# A nanobody against a Paenibacillus peptidase A2 domain-containing protein

The starting design is a 119-residue nanobody whose three binding loops, CDR1 to CDR3, lie across helices and loops of a peptidase A2 domain-containing protein from an unclassified Paenibacillus.

Target sequence, possibly one domain of the protein: MRVQKRADINFKSFEGWTPLHVAVDISLDGTIQSGGSPGEEPTEVIKYLLDNGADITILECNGKTPIDIAKDNNSQKIINFLENY

Starting binder: QVQLVESGGGLVQAGGSLRLSCAASGITGEILYEGWYRQAPGKERELVAGIIVRVGISYYADSVKGRFTISRDNAKNTVYLQMNSLKPEDTAVYYCAARIEGVPGNLYWGQGTQVTVSS

A model of the two together, with the target as the first chain:
């Protein structure tokens, strides 16, 4: 995995989505849409973003953090990963 | 009206290369993520490679690391998958998928393109 330097890692989209919000959302969709089971969500991208300075506290335009997105979708693996990082 | 169209699939000998393209049209918001997925007969669809567009971070399934490269032409809204050193195990239907701002929670999917790798 490779990221361009830290200035970009917390950049918010127009609706407030950081790359970390995207990664959490995609990990859930990728698992479910690909026929995977709950609890198989990939955390590799999420870990990489956090290791490179992603701010887990940033709110998107509806007031949700990346953890809130994981909670809304009942992804216990991603919730546990984010809470214990 | 978002449409993803894959191209570049086909039959290739083991050890060969193919380049897949996925052109996105009808886009009304920012493309946040694009990925390539594949599904072999009798198996679940699996992630092959993905890119988080804003930061340019790419990632790969372990089975394709070092052989496949995802890239993007931002001006054309086109994502590519360069597949080198192909193996029969890479035989599958390959799908392009995208997350576009304004419709959280769901991926848009292409129709798929067949890749067949013969011994």
């Amino acid at each position: 995995m490779r990221v361009q330097k830290r200035a970009d890692i917390n950049f918010k989209s127009f609706e407030g989505w950081t790359p970390l919000h995207v990664a959490v959302d995609i990990s859930l969709d990728g698992t479910i849409q690909s026929g995977g089971s709950p609890g198989e969500e990939p955390t590799e991208v999420i870990k990489y973003l956090l290791d490179n300075g992603a701010d887990i506290t940033i709110l998107e335009c509806n007031g949700k953090t990346p953890i809130d997105i994981a909670k809304d979708n009942n992804s216990q693996k991603i919730i546990n990963f984010l809470e214990n990082y | 009206q978002v449409q993803l169209v894959e191209s570049g699939g086909g039959l290739v000998q083991a050890g060969g290369s193919l380049r897949l393209s996925c052109a996105a049209s009808g886009i009304t918001g920012e493309i946040l993520y694009e990925g390539w997925y594949r599904q072999a007969p009798g198996k679940e669809r699996e992630l092959v490679a993905g890119i988080i567009v804003r930061v340019g971070i790419s990632y790969y399934a372990d089975s394709v690391k070092g052989r496949f490269t995802i890239s993007r032409d931002n001006a054309k809204n086109t994502v590519y998958l360069q597949m080198n050193s192909l193996k029969p195990e890479d035989t599958a239907v390959y799908y392009c998928a995208a997350r576009i701002e304004g419709v959280p929670g769901n991926l848009y999917w292409g129709q798929g393109t067949q890749v067949t790798v013969s011994s």

Numbering is sequential along each chain and follows no antibody scheme. The binder's CDR2 covers a hydrophobic patch that includes target P19, V22, V45 and Y48, while CDR1 leans on target V22 and I26. In CDR3, R99 pairs with target D25 and D29, and E101 hydrogen-bonds to target S13.

All structures here, and all judgments of stronger, weaker or unchanged binding, are computed rather than measured. Each step makes replacements in the template, meaning the best binder so far, and they are kept only if predicted binding improves.

## The hydrophobic patch under CDR2

Step 1 is I57V+G102R+P104Y. Binder I57 rests against target M1, V3, Y48 and L49, G102 grazes target E15, and P104 has no stable partner. Carrying these replacements, the binder is predicted to bind much like the template. The shorter V57 retains only target Y48, and R102 makes a backbone hydrogen bond with target E15. Isoleucine's extra reach may be dispensable, or the new bond may offset its loss.

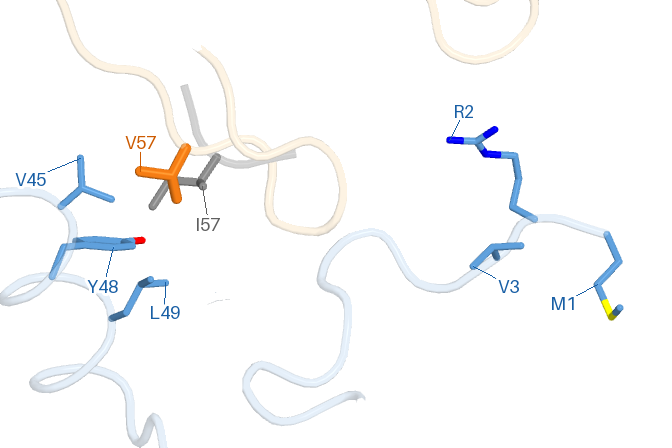
I57V near target M1, V3, Y48 and L49, with the old side chain gray, the new one orange and target residues blue. Dashes in these pictures mark polar contacts in a single prediction; some don't hold up in repeat predictions, and the text doesn't count them.

Step 2, R54Y+Y59I+R99I, alters R54 beside target F11, Y59 on target V45, and R99, the partner of target D25 and D29. The binder bearing them is predicted to engage the target far less tightly than the template does. No reliable pose emerges, so new contacts are unknown. Removing the positive charge beside the aspartates is one plausible cost.

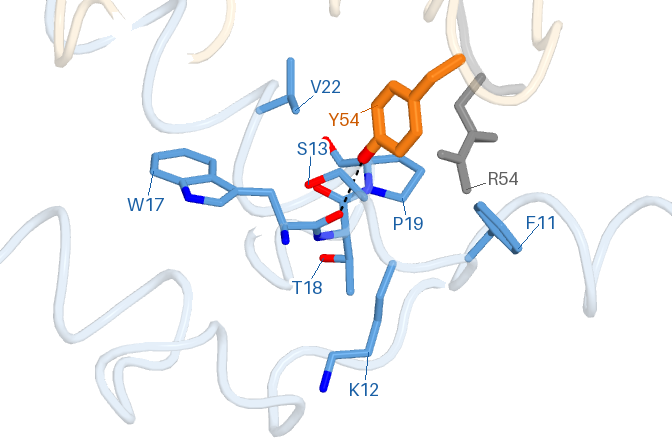
R54Y with target F11, S13, W17 and P19.

Step 3 is L32F+I57L+Y59D. Binder L32 touches target V22, while I57 and Y59 cover the patch around target Y48 and V45. Predicted affinity falls sharply, and the variant cannot be placed with confidence. An aspartate would be costly to bury against valine, especially near the target's acidic E44, although the other replacements may contribute.

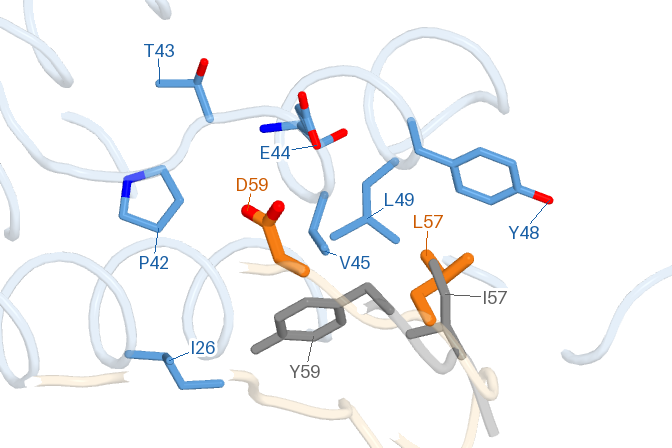
I57L+Y59D with target E44, V45, Y48 and L49.

Step 4 makes Y33L+I52V+Y59S. Binder Y33 meets target I26, I52 meets target P19, V22 and A23, and Y59 meets target V45. Set against the template, computed affinity comes out far behind, with no dependable structure. Every replacement shrinks a side chain, so together they may leave the hydrophobic surface poorly covered.

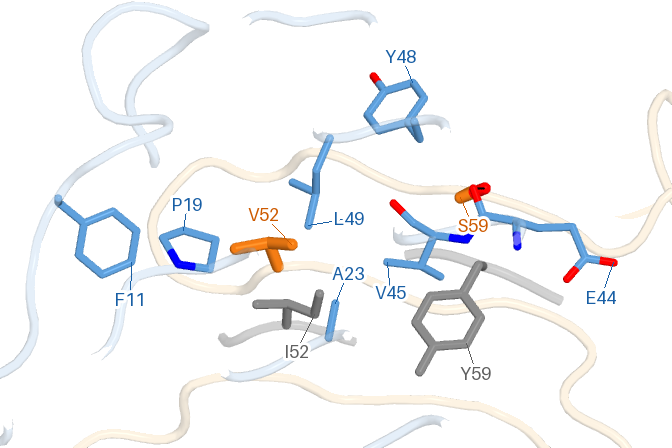
I52V+Y59S with target P19, A23, V45 and Y48.

Step 5 is E30W+I57N+Y59V. Binder E30 skims target S13 and F14, and I57 and Y59 lie over target Y48 and V45. In the computational screen, this combination is predicted to weaken binding. W30 reaches target F14 and V59 still touches target V45, but N57 keeps only target Y48. A polar residue at 57 and a small one at 59 probably suit this greasy patch poorly.

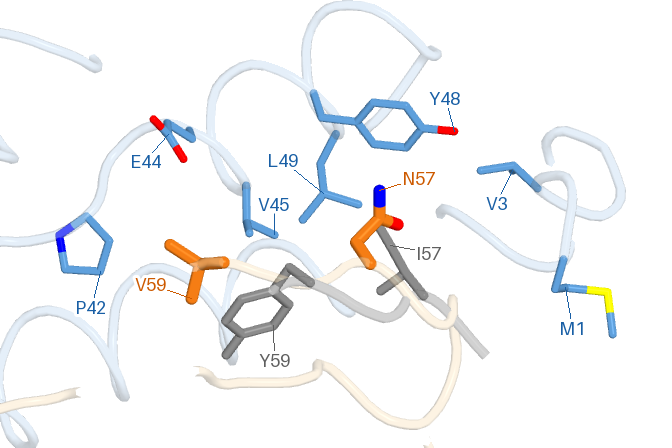
I57N+Y59V with target M1, V3, V45 and Y48.

## CDR3 and the acidic side of the helix

The template is still the starting design. Step 6, R99K, replaces the arginine that bridges target D25 and D29 and touches I26. With lysine there, the binder is expected to bind about as well as the template. K99 keeps the salt bridge to target D25, loses the one to D29, and lies against target W17 and I26. A flexible cation reaching D25 appears sufficient.

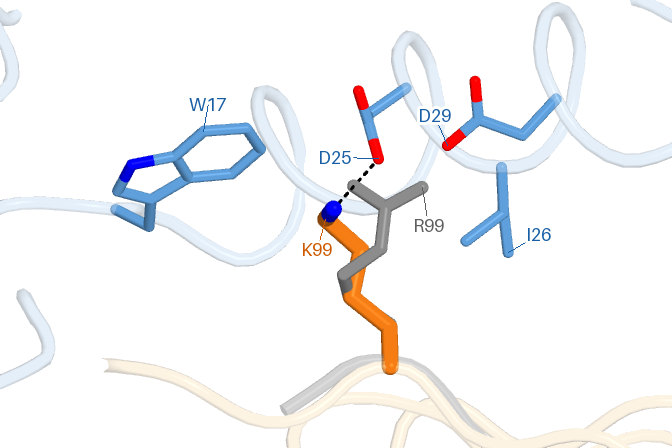
R99K with target W17, D25, I26 and D29.

Step 7 is Y33V+S58N+R99N. Binder Y33 sits on target I26, S58 brushes target M1, and R99 pairs with the target aspartates. This variant is modelled as engaging the target far less tightly than the template, and its pose is uncertain. Short, neutral asparagine cannot form the salt bridge that lysine preserves, which may explain part of the loss.

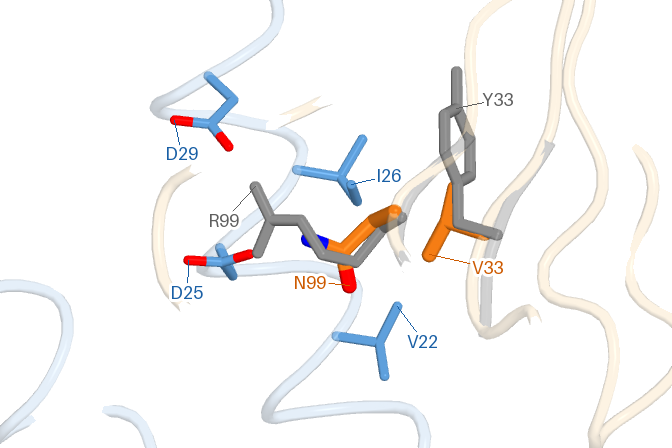
R99N+Y33V, laid onto the template's pose, with target V22, D25, I26 and D29.

Step 8, Y33I+R54N+Y59I, changes the residues touching target I26, F11 and V45, respectively. Predicted affinity drops steeply, again without a trustworthy pose. Binder R99 is intact, so its charge alone seems unable to hold the interface. Trading both tyrosines for smaller, branched side chains may spoil the fit.

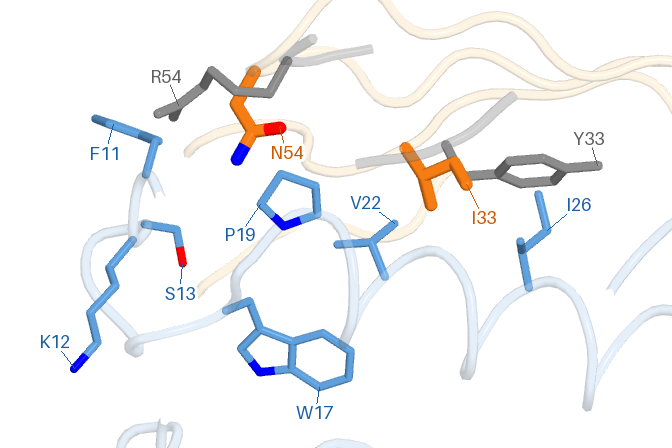
R54N+Y33I with target F11, P19, V22 and I26.

Step 9 is G105N, at a CDR3 position with no lasting target contact. Its computed affinity comes out about even with the template's. N105 finds no partner either, which probably explains the indifference, although binder V55 slips away from target D8 and binder L107 from target D29.

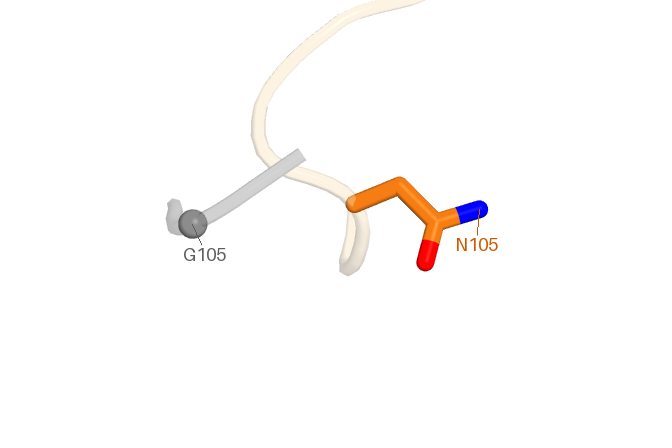
G105N, with the old binder laid onto the new pose and no target residue close enough to draw.

## The target's F11 loop and the neighbouring helix

Step 10, R54S, shortens the CDR2 residue lying against target F11. The replacement is predicted to strengthen binding, and it enters the template. S54 still touches F11. In CDR1, E30 now meets target S13 and L32 meets target W17, while CDR2's V55 leaves target D8. The arginine had no salt bridge to lose, and removing its bulk may let the loops settle closer.

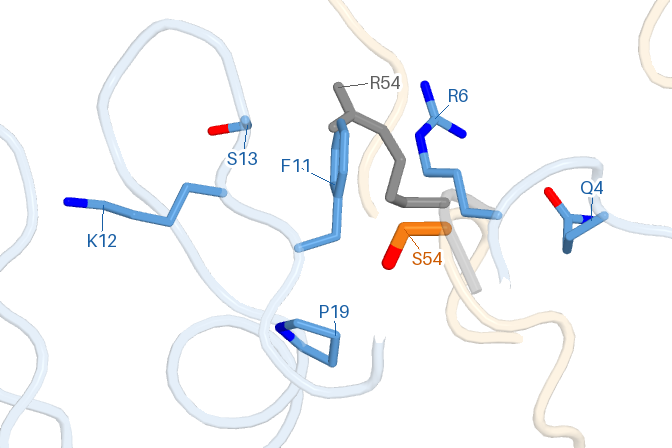
R54S with target Q4, R6, F11 and S13.

Step 11 tries Y33L alone, replacing the ring on target I26. Carrying it, the binder is predicted to bind like the template, so tyrosine stays. The pose shifts: L33 touches target V22, I26 and L28, and the binder's framework Y37 hydrogen-bonds to the backbone of target I26. The ring thus seems dispensable here, hinting that the loss in step 4 involves the accompanying replacements.

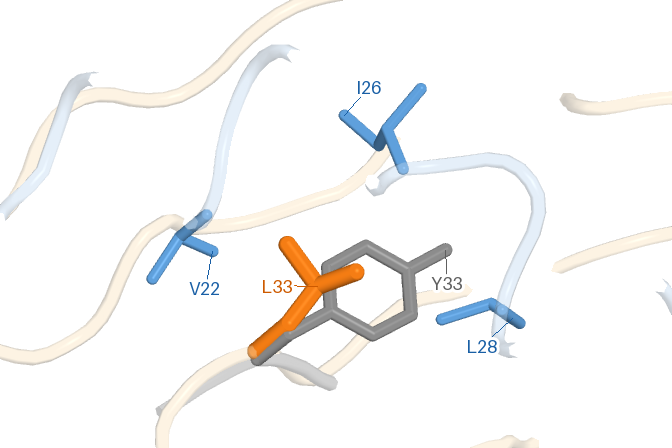
Y33L with target V22, I26 and L28.

Step 12 is S54Q+V55W+G56Q. Binder S54 touches target F11, V55 touches target P19, and G56 lies just within reach of target R2 and Q4. The resulting binder is predicted to hold the target less tightly than the template does. Q54 hydrogen-bonds to target S13, W55 bonds to the target F11 backbone and spreads over W17, P19 and their neighbours, and Q56 has no stable partner. However, the pose moves, and binder E30 and L32 lose contacts. Added bulk in CDR2 may lever CDR1 away, a reminder that local gains can carry costs elsewhere.

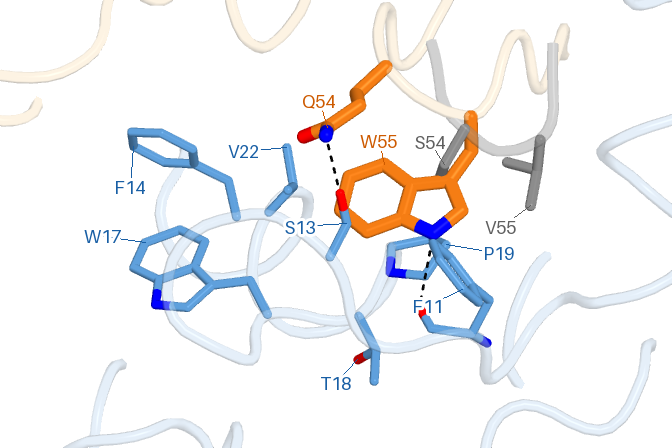
V55W+S54Q with target F11, S13, W17 and P19.

## Around target D25 and W17

Step 13 is Y33R+Y59F+R99K. In the template, Y33 touches target I26, Y59 touches target V45, and R99 bridges target D25. Predicted affinity goes up, and all three replacements join R54S in the template. R33 and K99 both form salt bridges with target D25, while R33 also lies along target V22 and I26. F59 spans target I26 and V45, and binder Y37 hydrogen-bonds to target D29. Arginine plausibly suits this helix by offering both a nonpolar stem and a charged tip, but its contribution is not isolated.

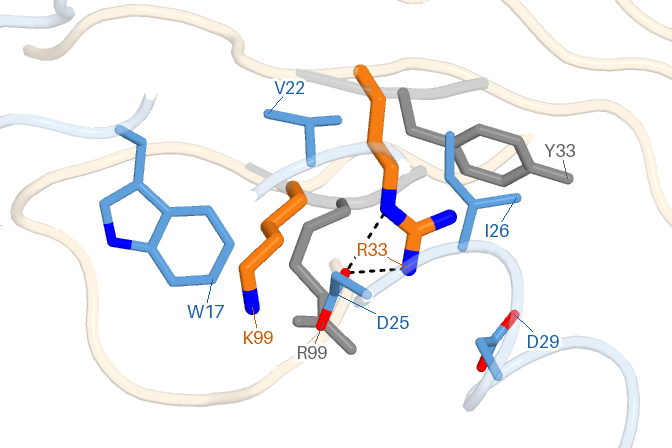
Y33R+R99K with target W17, V22, D25, I26 and D29.

Step 14, L32H, replaces the leucine now resting on target W17. Set against the template, modelled affinity comes out behind. H32 touches both target W17 and V22, while binder K99 loses touch with W17. The contacts alone do not clearly explain the result, though polar histidine may be costlier to bury than leucine.

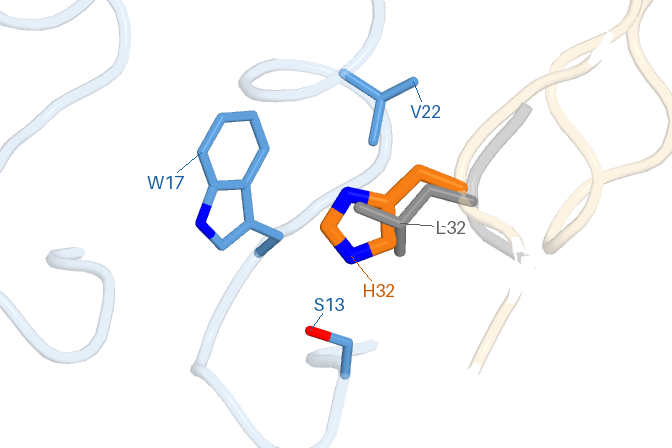
L32H with target S13, W17 and V22.

Step 15 is E30L+L32R+R33M. Binder E30 touches target S13 and bonds to the F14 backbone, L32 meets target W17, and R33 bridges target D25. The screen predicts much weaker binding. In a shifted pose, R32 gains a salt bridge to target E15, but L30 has no steady partner and M33 keeps only target I26. Binder D62 also approaches the like-charged target E44. Losing CDR1's established polar anchors probably outweighs the new bridge.

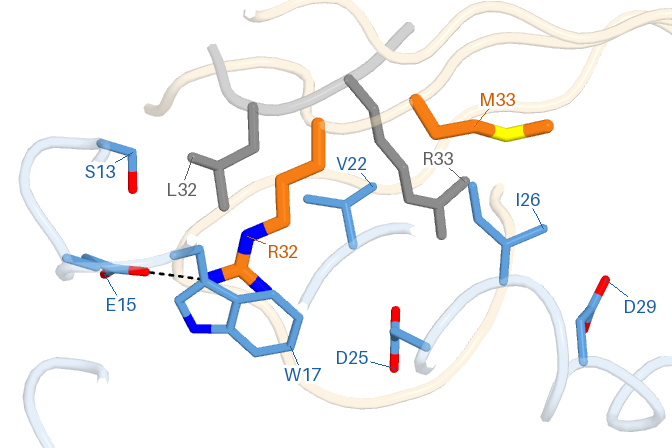
R33M+L32R with target E15, W17, D25 and I26.

Step 16 is G56F+S58A+K99L. Binder G56 and S58 lightly touch the target's N-terminal stretch, while K99 lies against target W17 and bridges D25. Carrying this set, the binder is predicted to bind worse than the template. F56 still only grazes target R2 and Q4, A58 has no stable contact, and L99 scarcely reaches target D25. The lost charge is the likeliest cause, consistent with steps 2 and 7.

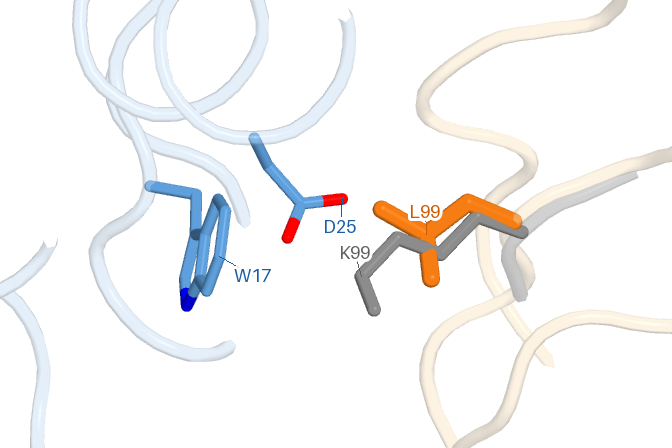
K99L with target W17 and D25.

Step 17, E30S+R33K+F59M, alters the partners of target S13 and F14, of target V22, D25 and I26, and of target I26 and V45, respectively. This binder is expected to engage the target about as tightly as the template, which is retained. S30 loses its contacts, and K33 bridges target D25 and D29 as binder K99 releases D25. M59 touches target A23, I26, S27 and V45. Another long cation and another large hydrophobe can apparently do similar jobs.

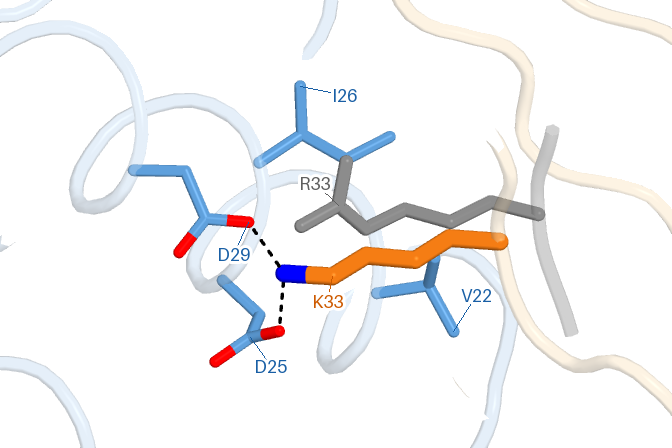
R33K with target V22, D25, I26 and D29.

## The target's N-terminal stretch

Step 18 is S58A+F59Y+V103T. Binder S58 brushes target M1, F59 covers target I26 and V45, and V103 has no regular partner. Predicted affinity rises, and this variant becomes the template. A58 makes a backbone-to-backbone hydrogen bond with target R2, Y59 adds target M1 to the ring's contacts, and T103 stays unengaged. CDR2 may now lie more snugly along the target's N-terminus. Alanine cannot take sole credit, since it forms no such bond in step 16.

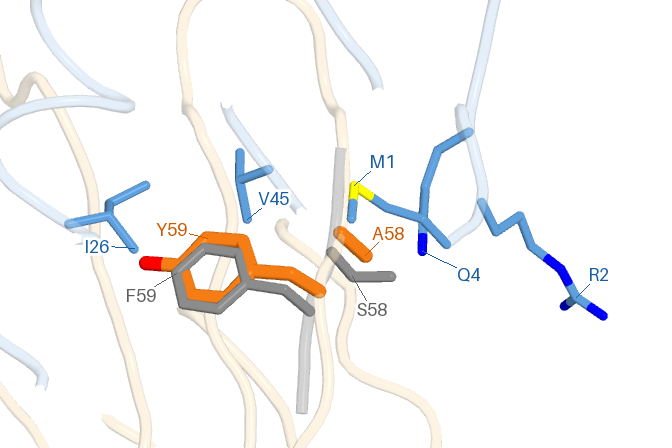
F59Y+S58A with target M1, R2, Q4, I26 and V45.

## The whole interface

The best design overall carries Y33R+R54S+S58A+R99K+V103T, with position 59 back to tyrosine. It is predicted to bind far better than the starting design, through a confidently modelled interface.

Its sequence: QVQLVESGGGLVQAGGSLRLSCAASGITGEILREGWYRQAPGKERELVAGIIVSVGIAYYADSVKGRFTISRDNAKNTVYLQMNSLKPEDTAVYYCAAKIEGTPGNLYWGQGTQVTVSS

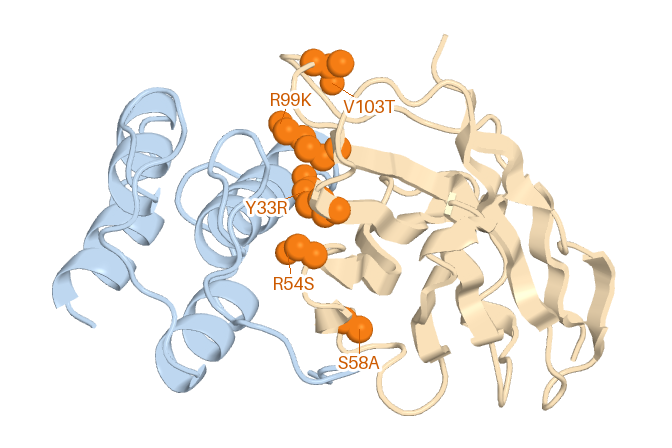
The final complex, with the target pale blue, the binder pale orange and side chains that differ from the start as orange spheres.

The predictions favor long, positive side chains at binder positions 33 and 99, facing target D25. They also favor a large, mostly nonpolar residue at 59 over target I26 and V45: tyrosine, phenylalanine or methionine. Around these, the best design keeps binder L32 on target W17, I52 on target P19 and V22, and I57 on target Y48. Small serine is preferred to arginine at 54, the only gain traced to a single replacement.

Hydrogen bonds complete the modelled interface. The backbones of binder G56 and A58 pair with target Q4 and R2, binder E30 and E101 hold the target's S13 to E15 loop, and framework Y37 and R45 reach target D29 and Q33. Binder positions 103 to 105 appear to contribute little directly.

The predictions disfavor histidine at 32. They also argue against a neutral residue at 99, a small, acidic or beta-branched one at 59, and added bulk across 54 to 56, although these warnings rest on combined replacements.